# Design review: an antibody Fv against a plant cysteine proteinase inhibitor

## The target and its site

The target is a cysteine proteinase inhibitor from a flowering plant (Mesangiospermae), possibly one domain of a longer protein. Inhibitors of this family block papain-like proteases.

Target sequence: MAEANGERPARKLGGVRDAPAGRENDLEAIELARFAIAEHNSKTNAMLEFERLVKVRQQVVAGTMHHFTVEVKEAGGAKKLYEAKVWEKVWENFKQLQSFEPVGDAAAA

The binder is an antibody Fv, a heavy-chain domain (VH) paired with a light-chain domain (VL).

Starting design: VH: EVKLEESGGGLVQPGGSMKLSCVASGFTFNKPVINWVRQSPEKGLEWVAEIQIYWYLNVTYYAESVKGRFTISSDKSKRSVYLQMNNLRAEDTGIYFCSLMNRTSGYWGQGTLVTVSS VL: QAVVTQESALTTSPGETVTLTCRSSTGAVTDDHAVNWVQEKPDHLFTGLIGGTSNRVPGVPARFSGSLIGDKAALTITGAQTDDEAIYFCALRTDFYWVFGGGTKLTVL

Predicted structure:
Amino acid sequence: MAEANGERPARKLGGVRDAPAGRENDLEAIELARFAIAEHNSKTNAMLEFERLVKVRQQVVAGTMHHFTVEVKEAGGAKKLYEAKVWEKVWENFKQLQSFEPVGDAAAA
Amino acid sequence: EVKLEESGGGLVQPGGSMKLSCVASGFTFNKPVINWVRQSPEKGLEWVAEIQIYWYLNVTYYAESVKGRFTISSDKSKRSVYLQMNNLRAEDTGIYFCSLMNRTSGYWGQGTLVTVSS
Amino acid sequence: QAVVTQESALTTSPGETVTLTCRSSTGAVTDDHAVNWVQEKPDHLFTGLIGGTSNRVPGVPARFSGSLIGDKAALTITGAQTDDEAIYFCALRTDFYWVFGGGTKLTVL
């Protein structure tokens, strides 16, 4: 489906793949996760604060669809999990937040 | 100075296999977009495969003419990109270049010759 | 499948301005195509000139410039020199692949 700020959604070439363990600690991943939160806050006038990057997954599209599971702190102090999808076309130096959806409370583990 | 150096070409029989290498230097090697492009008298320049090298998982694309036969890969610690070519055909003959192409860059290696002939 | 079309040959003289064009069968060429211009000199020596419509590769002389003109990408050589005699290729990026034109042989007399 086309987004308001895009021509059309990235066309998928495959399923979602888990990143190797530990990639949630990479600075590049955290920077993209922070980008997703900032874009969401700006678009929705929210004040979510980054707490940690929980999981990174990838889907091959025209470029990459990064799937981030992020833990954030909401204005009231509650911690929640969100899934953010960030589309990146590296040959164009392009990135865009595609979706930012709640997935529940932080995992019990 | 950005530098791309290909190697691994040579003579191979139809149905055979060959692995090409490309070593990159002179830039940060952060999310590079590296392509294999081949040149032949019959087809001119033909794009073959691309790898986008991310910190966690790579993205690869292939020309229809090579899909299923060729595999592009990388070893980030060696700043290297590879092209594994299987089930080679006469039409795969050409000079193979690795190239970094995007919205700000266009760097090319010197090429390595692949000849597929009986 | 997209087809990229270039003039097969052009002739110019030292000091003149010449423009080479790059057309796509699928429609107008835009910045999203990440247009690349590359020069081939004898013994298969390829030198990138322009990356992404108009961005000159570091070290490339300022007489080479890239642009979009109407529906086409263009490479302009302002003040052509005799050693600019070469074959010039353009490449256009689509979602999942690059397509090269057939090349323009530029003669400088």

Residues are numbered sequentially along each chain, not by an antibody scheme. The binding verdicts below were derived from computed models of the complexes, and neither structures nor binding were measured.

The site on the target is mixed. Acidic residues E28, E88 and E92 lie near the apolar pair V90 and W91. Strand residues V56, Q58, V60, T64 and H66 form a second region, and the loops add R11, R17, L13, V61 and A62. In the starting model, VH made most of the contacts, chiefly through CDR-H2, while VL covered the edge near R11 and A62.

Each design is compared with the parent, the best design up to that point. Substitutions were carried forward only when a design ranked better than its parent.

## The light-chain edge at L13 and A62

The first design carried VL F96M. F96, in CDR-L3, packed against target R11, L13, V61 and A62. The substitution ranked worse, and the parent stayed in place. In the model, M96 kept only L13 and A62. A likely reason is that the flexible methionine chain covered this patch less fully than the aromatic ring.

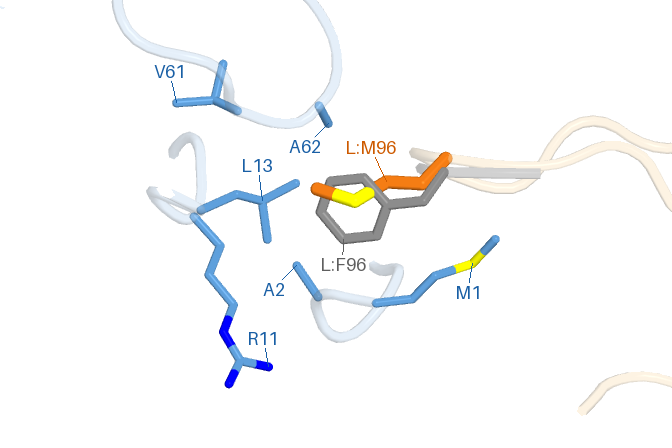
Close-up of VL F96M near target R11, L13, V61 and A62, with the old side chain gray, the new one orange and the target blue. Only one of the repeated predictions is pictured each time, with dashes for its possible hydrogen bonds; the text counts only contacts that most of the models share.

## CDR-H2 across the strands and first helix

The next design changed VH V59Y. V59, in CDR-H2, made a small apolar contact with target V60. The tyrosine was disfavored by a wide margin, so V59 was retained. The model gave no trustworthy placement from which to read new contacts. The much larger side chain may simply have been too big for the space.

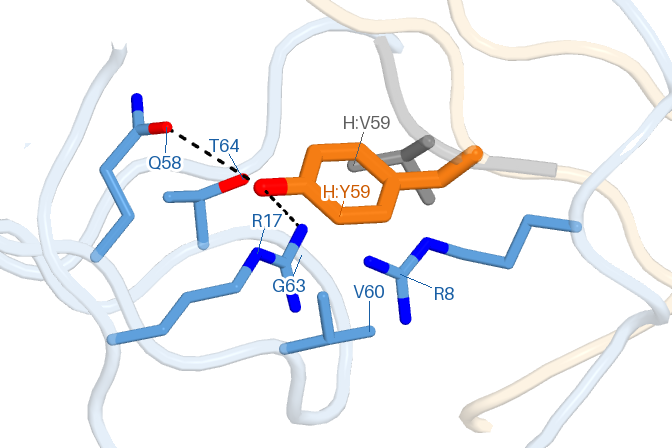
Close-up of VH V59Y, with target Q58, V60, G63 and T64 among the residues drawn.

Two substitutions came together next: VH W55S and VL A34V. W55, in CDR-H2, packed over target D26, E28, A29, L32 and H66, and its backbone hydrogen-bonded to R23. A34, in CDR-L1, was only marginally in contact with W91. The pair was predicted to bind worse, and neither change was kept. S55 formed hydrogen bonds to D26 and E28 but packed only on E28, while V34 packed on W91 and E92. Nearby, VH L57 lost its contacts with R17, P20 and Q58. Loss of the large indole surface is a plausible cause, though this design alone could not separate the two changes.

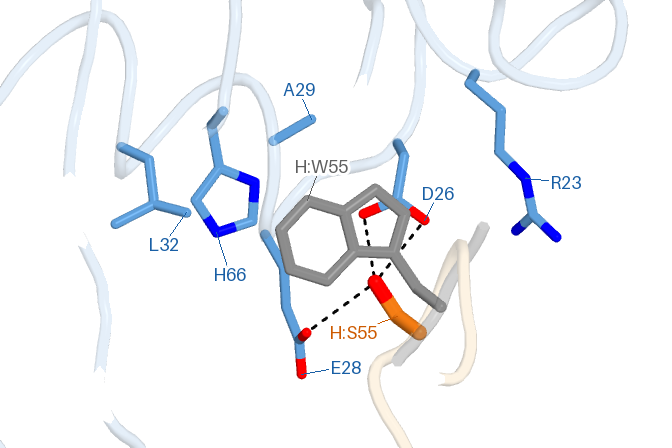
Close-up of VH W55S beside target R23, D26, E28, A29, L32 and H66.

VH Y56M followed. Y56, in CDR-H2, packed against target A19, R23, V56, Q58 and H66, and also hydrogen-bonded to H66. This design ranked far worse, leaving the parent unchanged. Its predicted pose was too uncertain to show what M56 touched. Methionine has neither an aromatic ring nor a hydroxyl, and losing both probably mattered.

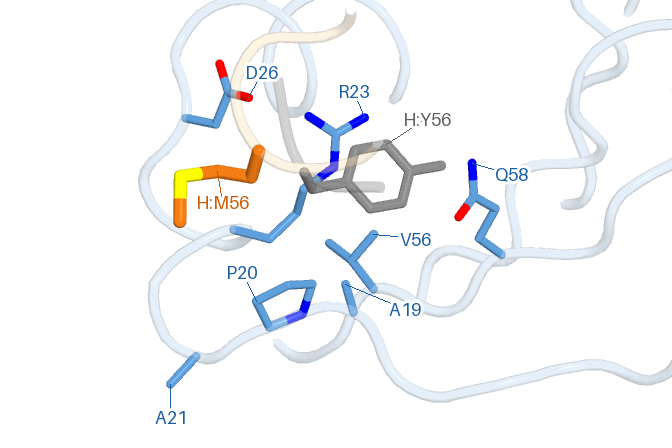
Close-up of VH Y56M, with target A19, R23, V56 and Q58 among the residues drawn.

VH W55S was then tried alone, with A34 left as it was. The calculation again disfavored it, and W55 stayed. S55 once more formed hydrogen bonds to target D26 and E28 while losing the packing on A29, L32 and H66, and L57 lost the same contacts as before. The serine was therefore enough by itself to give a worse ranking. New polar contacts apparently did not make up for the lost surface.

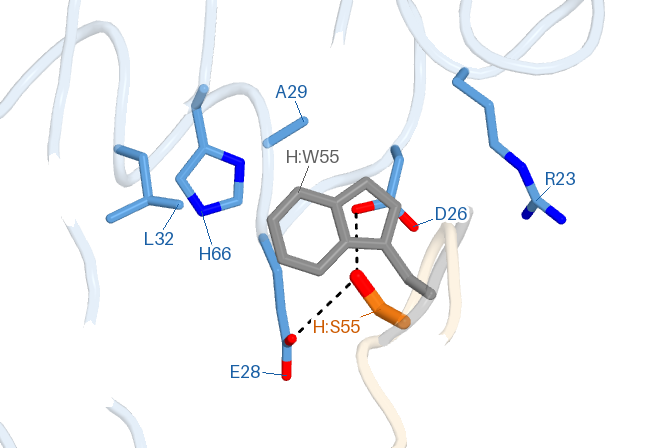
Close-up of VH W55S as a single substitution, beside target R23, D26, E28, A29, L32 and H66.

## CDR-H3 and CDR-L1 around W91

The next design combined VH N102Y and VL D32T. N102, in CDR-H3, packed on target W91. D32, in CDR-L1, sat near E92, an unfavorable pairing of like charges. Together the substitutions ranked far worse, and the parent stood. No dependable pose came with them, so the contacts could not explain the result. Removing the acid at position 32 might look helpful on paper, but its effect cannot be separated from that of the bulky tyrosine.

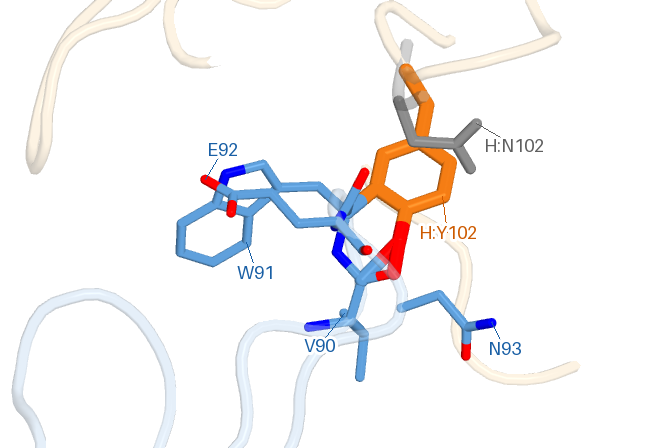
Close-up of VH N102Y near target V90, W91, E92 and N93.

VH R103K changed one basic residue to another. R103, in CDR-H3, packed on target E92, and its backbone hydrogen-bonded to the backbone of W91. The design ranked about level with the parent, so it was not carried forward. K103 kept both contacts. Retaining the positive charge beside E92 probably explains why so little changed.

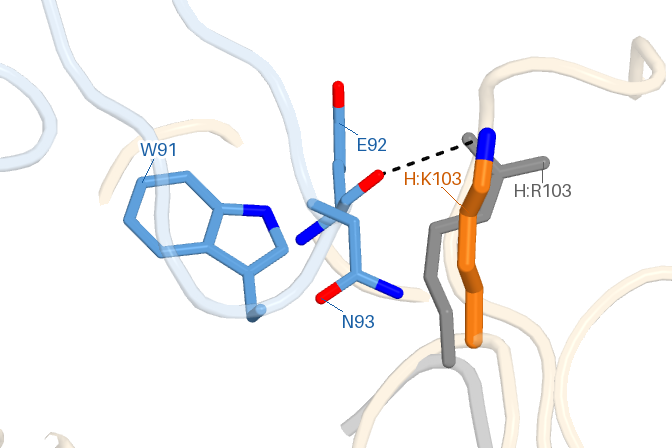
Close-up of VH R103K near target W91, E92 and N93.

## CDR-H2 and CDR-H1 beside V90 and the acids

VH Q52E swapped a neutral side chain for an acid of similar size. Q52, in CDR-H2, packed on target V90 and W91. The change was predicted to bind far worse, and Q52 remained. The model did not settle on a reliable arrangement. Placing a negative charge against an apolar pair, in a region already rich in glutamates, is the likely problem.

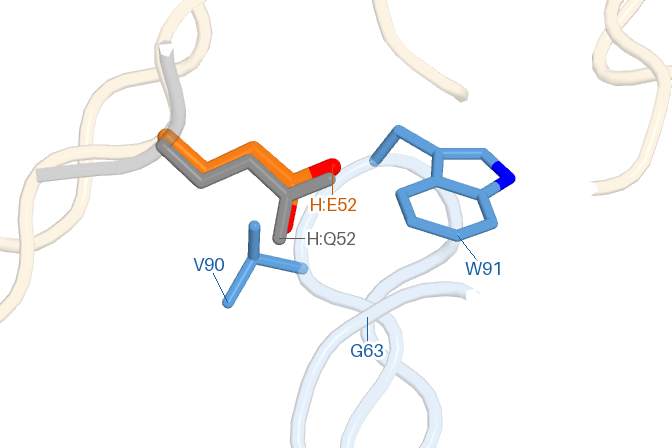
Close-up of VH Q52E near target G63, V90 and W91.

VH K31I came next. K31, in CDR-H1, formed salt bridges with target E28 and E88 and packed on E88 and V90. The isoleucine ranked worse, so the lysine was kept. I31 had no lasting contact with the target. Neighboring VH N30 gained a hydrogen bond to E28, but W55 lost its backbone hydrogen bond to R23. An uncharged side chain cannot pair with the two glutamates, which probably accounts for the loss.

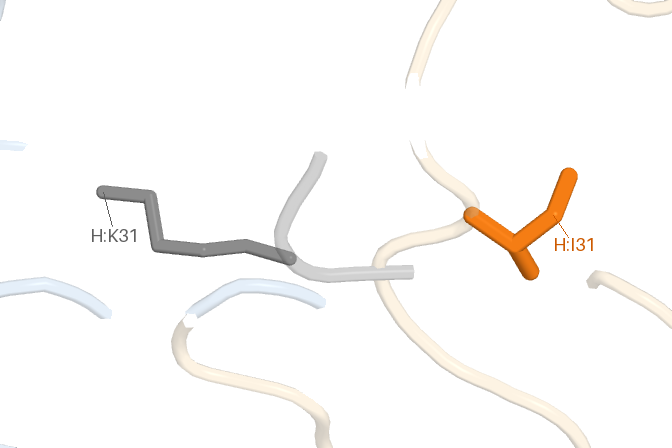
Close-up of VH K31I, with the old binder laid onto the new pose and no target residue close enough to be drawn.

## The center of CDR-H2 and its light-chain neighbors

A double change followed: VH Y54D and VL R93I. Y54, in CDR-H2, hydrogen-bonded to target T64 and packed on T64 and V90. R93, in CDR-L3, packed on W91. The design was strongly disfavored, and both original residues stayed. No confident model emerged. The small, charged aspartate could not replace the ring's packing, but the share due to R93I is unknown.

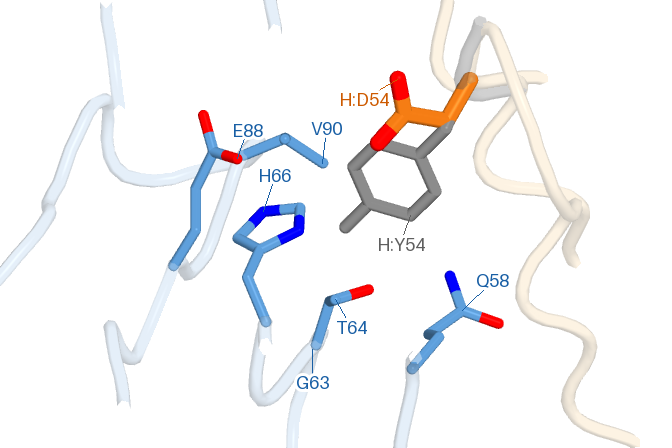
Close-up of VH Y54D laid onto the earlier pose, with target T64, H66, E88 and V90 among the residues drawn.

VH N58S was paired with VL F96V. N58, in CDR-H2, offered target R17 a hydrogen bond through its backbone, while F96 packed on R11, L13, V61 and A62. This pair ranked far worse and was dropped. The new contacts could not be read with confidence. Valine is much smaller than phenylalanine, so lost packing at the loop edge is a reasonable suspicion, but N58S was not tested separately.

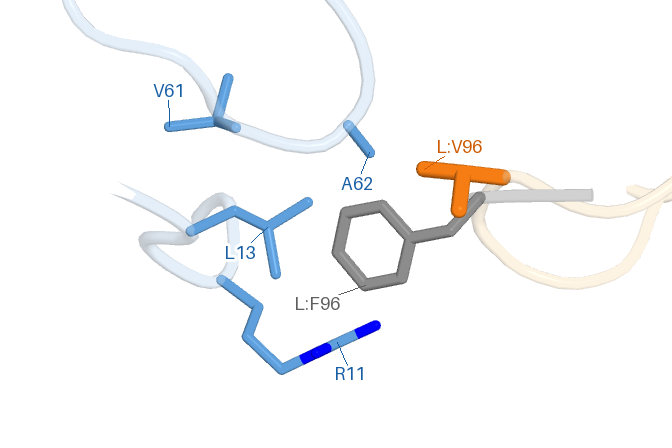
Close-up of VL F96V near target R11, L13, V61 and A62.

VH V59I returned to the position facing target V60, this time with a side chain only slightly larger than valine. It was still predicted to bind worse, and V59 was kept. I59 packed on V60 and added Q58, so the contact list does not explain the result. Limited room for anything larger than valine is one possibility.

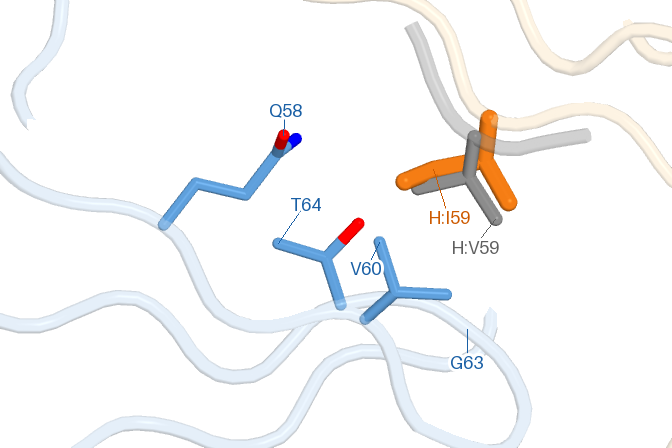
Close-up of VH V59I near target Q58, V60, G63 and T64.

VH Y54I and VH L57E were tried together. Y54 had the T64 and V90 contacts described above. L57, also in CDR-H2, packed on target R17, P20 and Q58 and hydrogen-bonded to Q58 through its backbone. The pair ranked far worse, and the parent held. The predicted pose was unreliable. Isoleucine lacks the hydroxyl and ring of tyrosine, and glutamate gives up leucine's apolar character, but the two effects cannot be told apart.

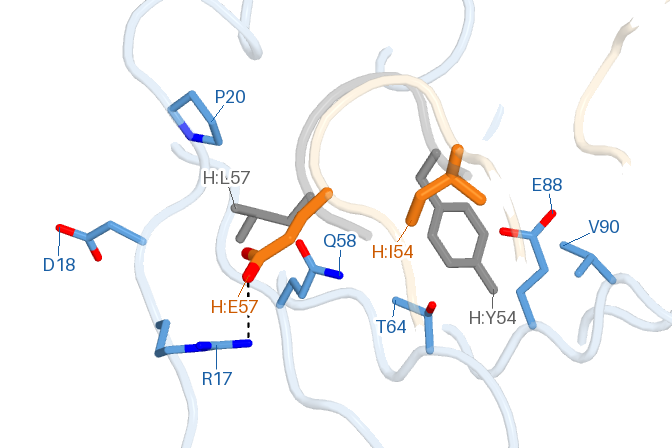
Close-up of VH Y54I and L57E, with target R17, P20, Q58, T64 and V90 among the residues drawn.

VH Y56F removed only the hydroxyl from Y56, which had packed widely and hydrogen-bonded to target H66. It ranked worse, so the tyrosine stayed. F56 still packed on A19 and R23 and gained P20, but its contacts with V56, Q58 and H66 were gone. Loss of the polar hydroxyl is the simplest explanation.

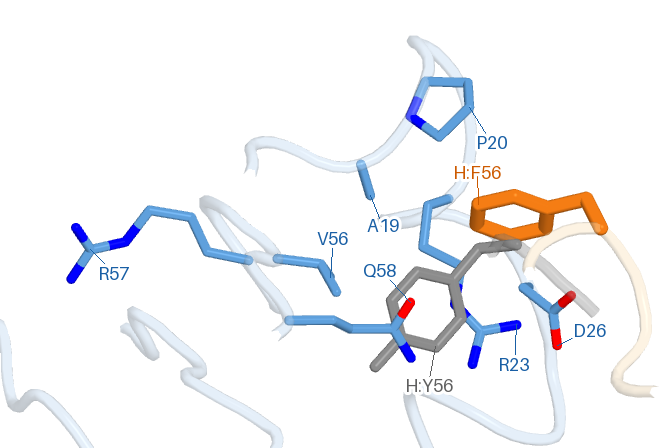
Close-up of VH Y56F, with target A19, P20, R23, V56 and Q58 among the residues drawn.

## CDR-H1 at E28 and E88

VH K31R kept the positive charge at the position that paired with target E28 and E88. The calculation favored it by a wide margin, and R31 became part of the new parent. Both salt bridges remained, although packing on V90 was lost. N30 now packed on E28, and the W55 side chain gained contact with R23, including a hydrogen bond to its backbone. Arginine's broader charged group may suit a site with two acids better than lysine's.

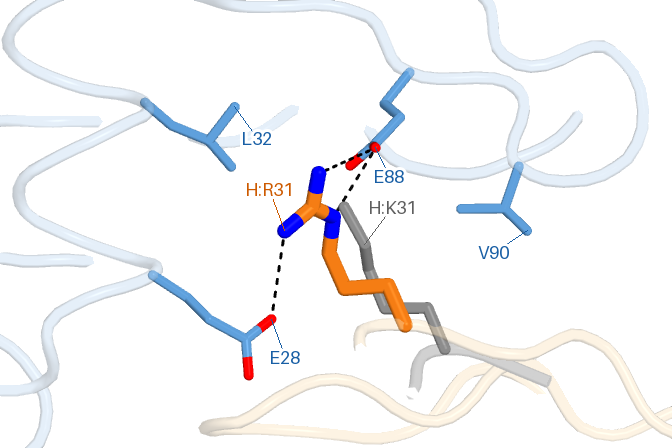
Close-up of VH K31R near target E28, L32, E88 and V90.

On that parent, VH N30I and VH N58P were combined. N30, in CDR-H1, packed on target E28, and N58 kept its backbone hydrogen bond to R17. The pair ranked better, and both substitutions were carried forward. I30 still packed on E28, and P58 still made the backbone hydrogen bond. With those contacts unchanged, the model offers no clear reason for the gain, nor does it show which substitution was responsible.

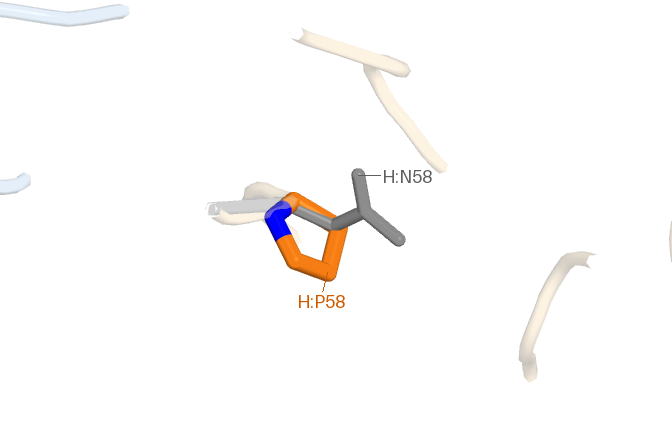
Close-up of VH N58P, with no target residue close enough to be drawn.

## The final design

The best-ranked design carried VH N30I, K31R and N58P, with VL unchanged. It was predicted to bind far better than the starting design, with a confidently modelled interface.

Final design: VH: EVKLEESGGGLVQPGGSMKLSCVASGFTFIRPVINWVRQSPEKGLEWVAEIQIYWYLPVTYYAESVKGRFTISSDKSKRSVYLQMNNLRAEDTGIYFCSLMNRTSGYWGQGTLVTVSS VL: QAVVTQESALTTSPGETVTLTCRSSTGAVTDDHAVNWVQEKPDHLFTGLIGGTSNRVPGVPARFSGSLIGDKAALTITGAQTDDEAIYFCALRTDFYWVFGGGTKLTVL

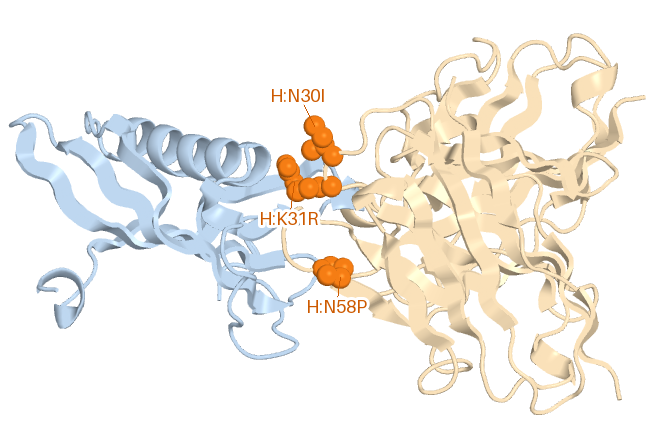
The whole final complex, with the target pale blue, the binder pale orange and the side chains that differ from the start shown as orange spheres.

## What this target wants from a binder

The predictions favor a basic residue at VH 31, facing target E28 and E88. Arginine ranked well above lysine, and uncharged isoleucine ranked below it. At VH 103, beside E92, arginine and lysine were about equal.

CDR-H2 carries much of the interface. The predictions favor a broad aromatic at position 55, where serine lost ground both times, and tyrosine at 56, where both the ring and the hydroxyl seem to count. Valine at 59 outranked both larger residues tried. At 52, facing V90 and W91, neutral glutamine is preferred to an acid. Tyrosine at 54 and leucine at 57 look worth keeping, but their replacements were tested only in combinations.

On VL, phenylalanine at 96 suits the patch around L13 and A62. Methionine alone ranked worse, and valine did poorly alongside another change. The evidence on VH 102 and VL 32 is tangled, as is the benefit of isoleucine at VH 30 and proline at VH 58; testing each alone would settle more than adding new changes. Above all, the predictions advise against new acids near the target's glutamates, and against trading large aromatic contacts for small polar ones.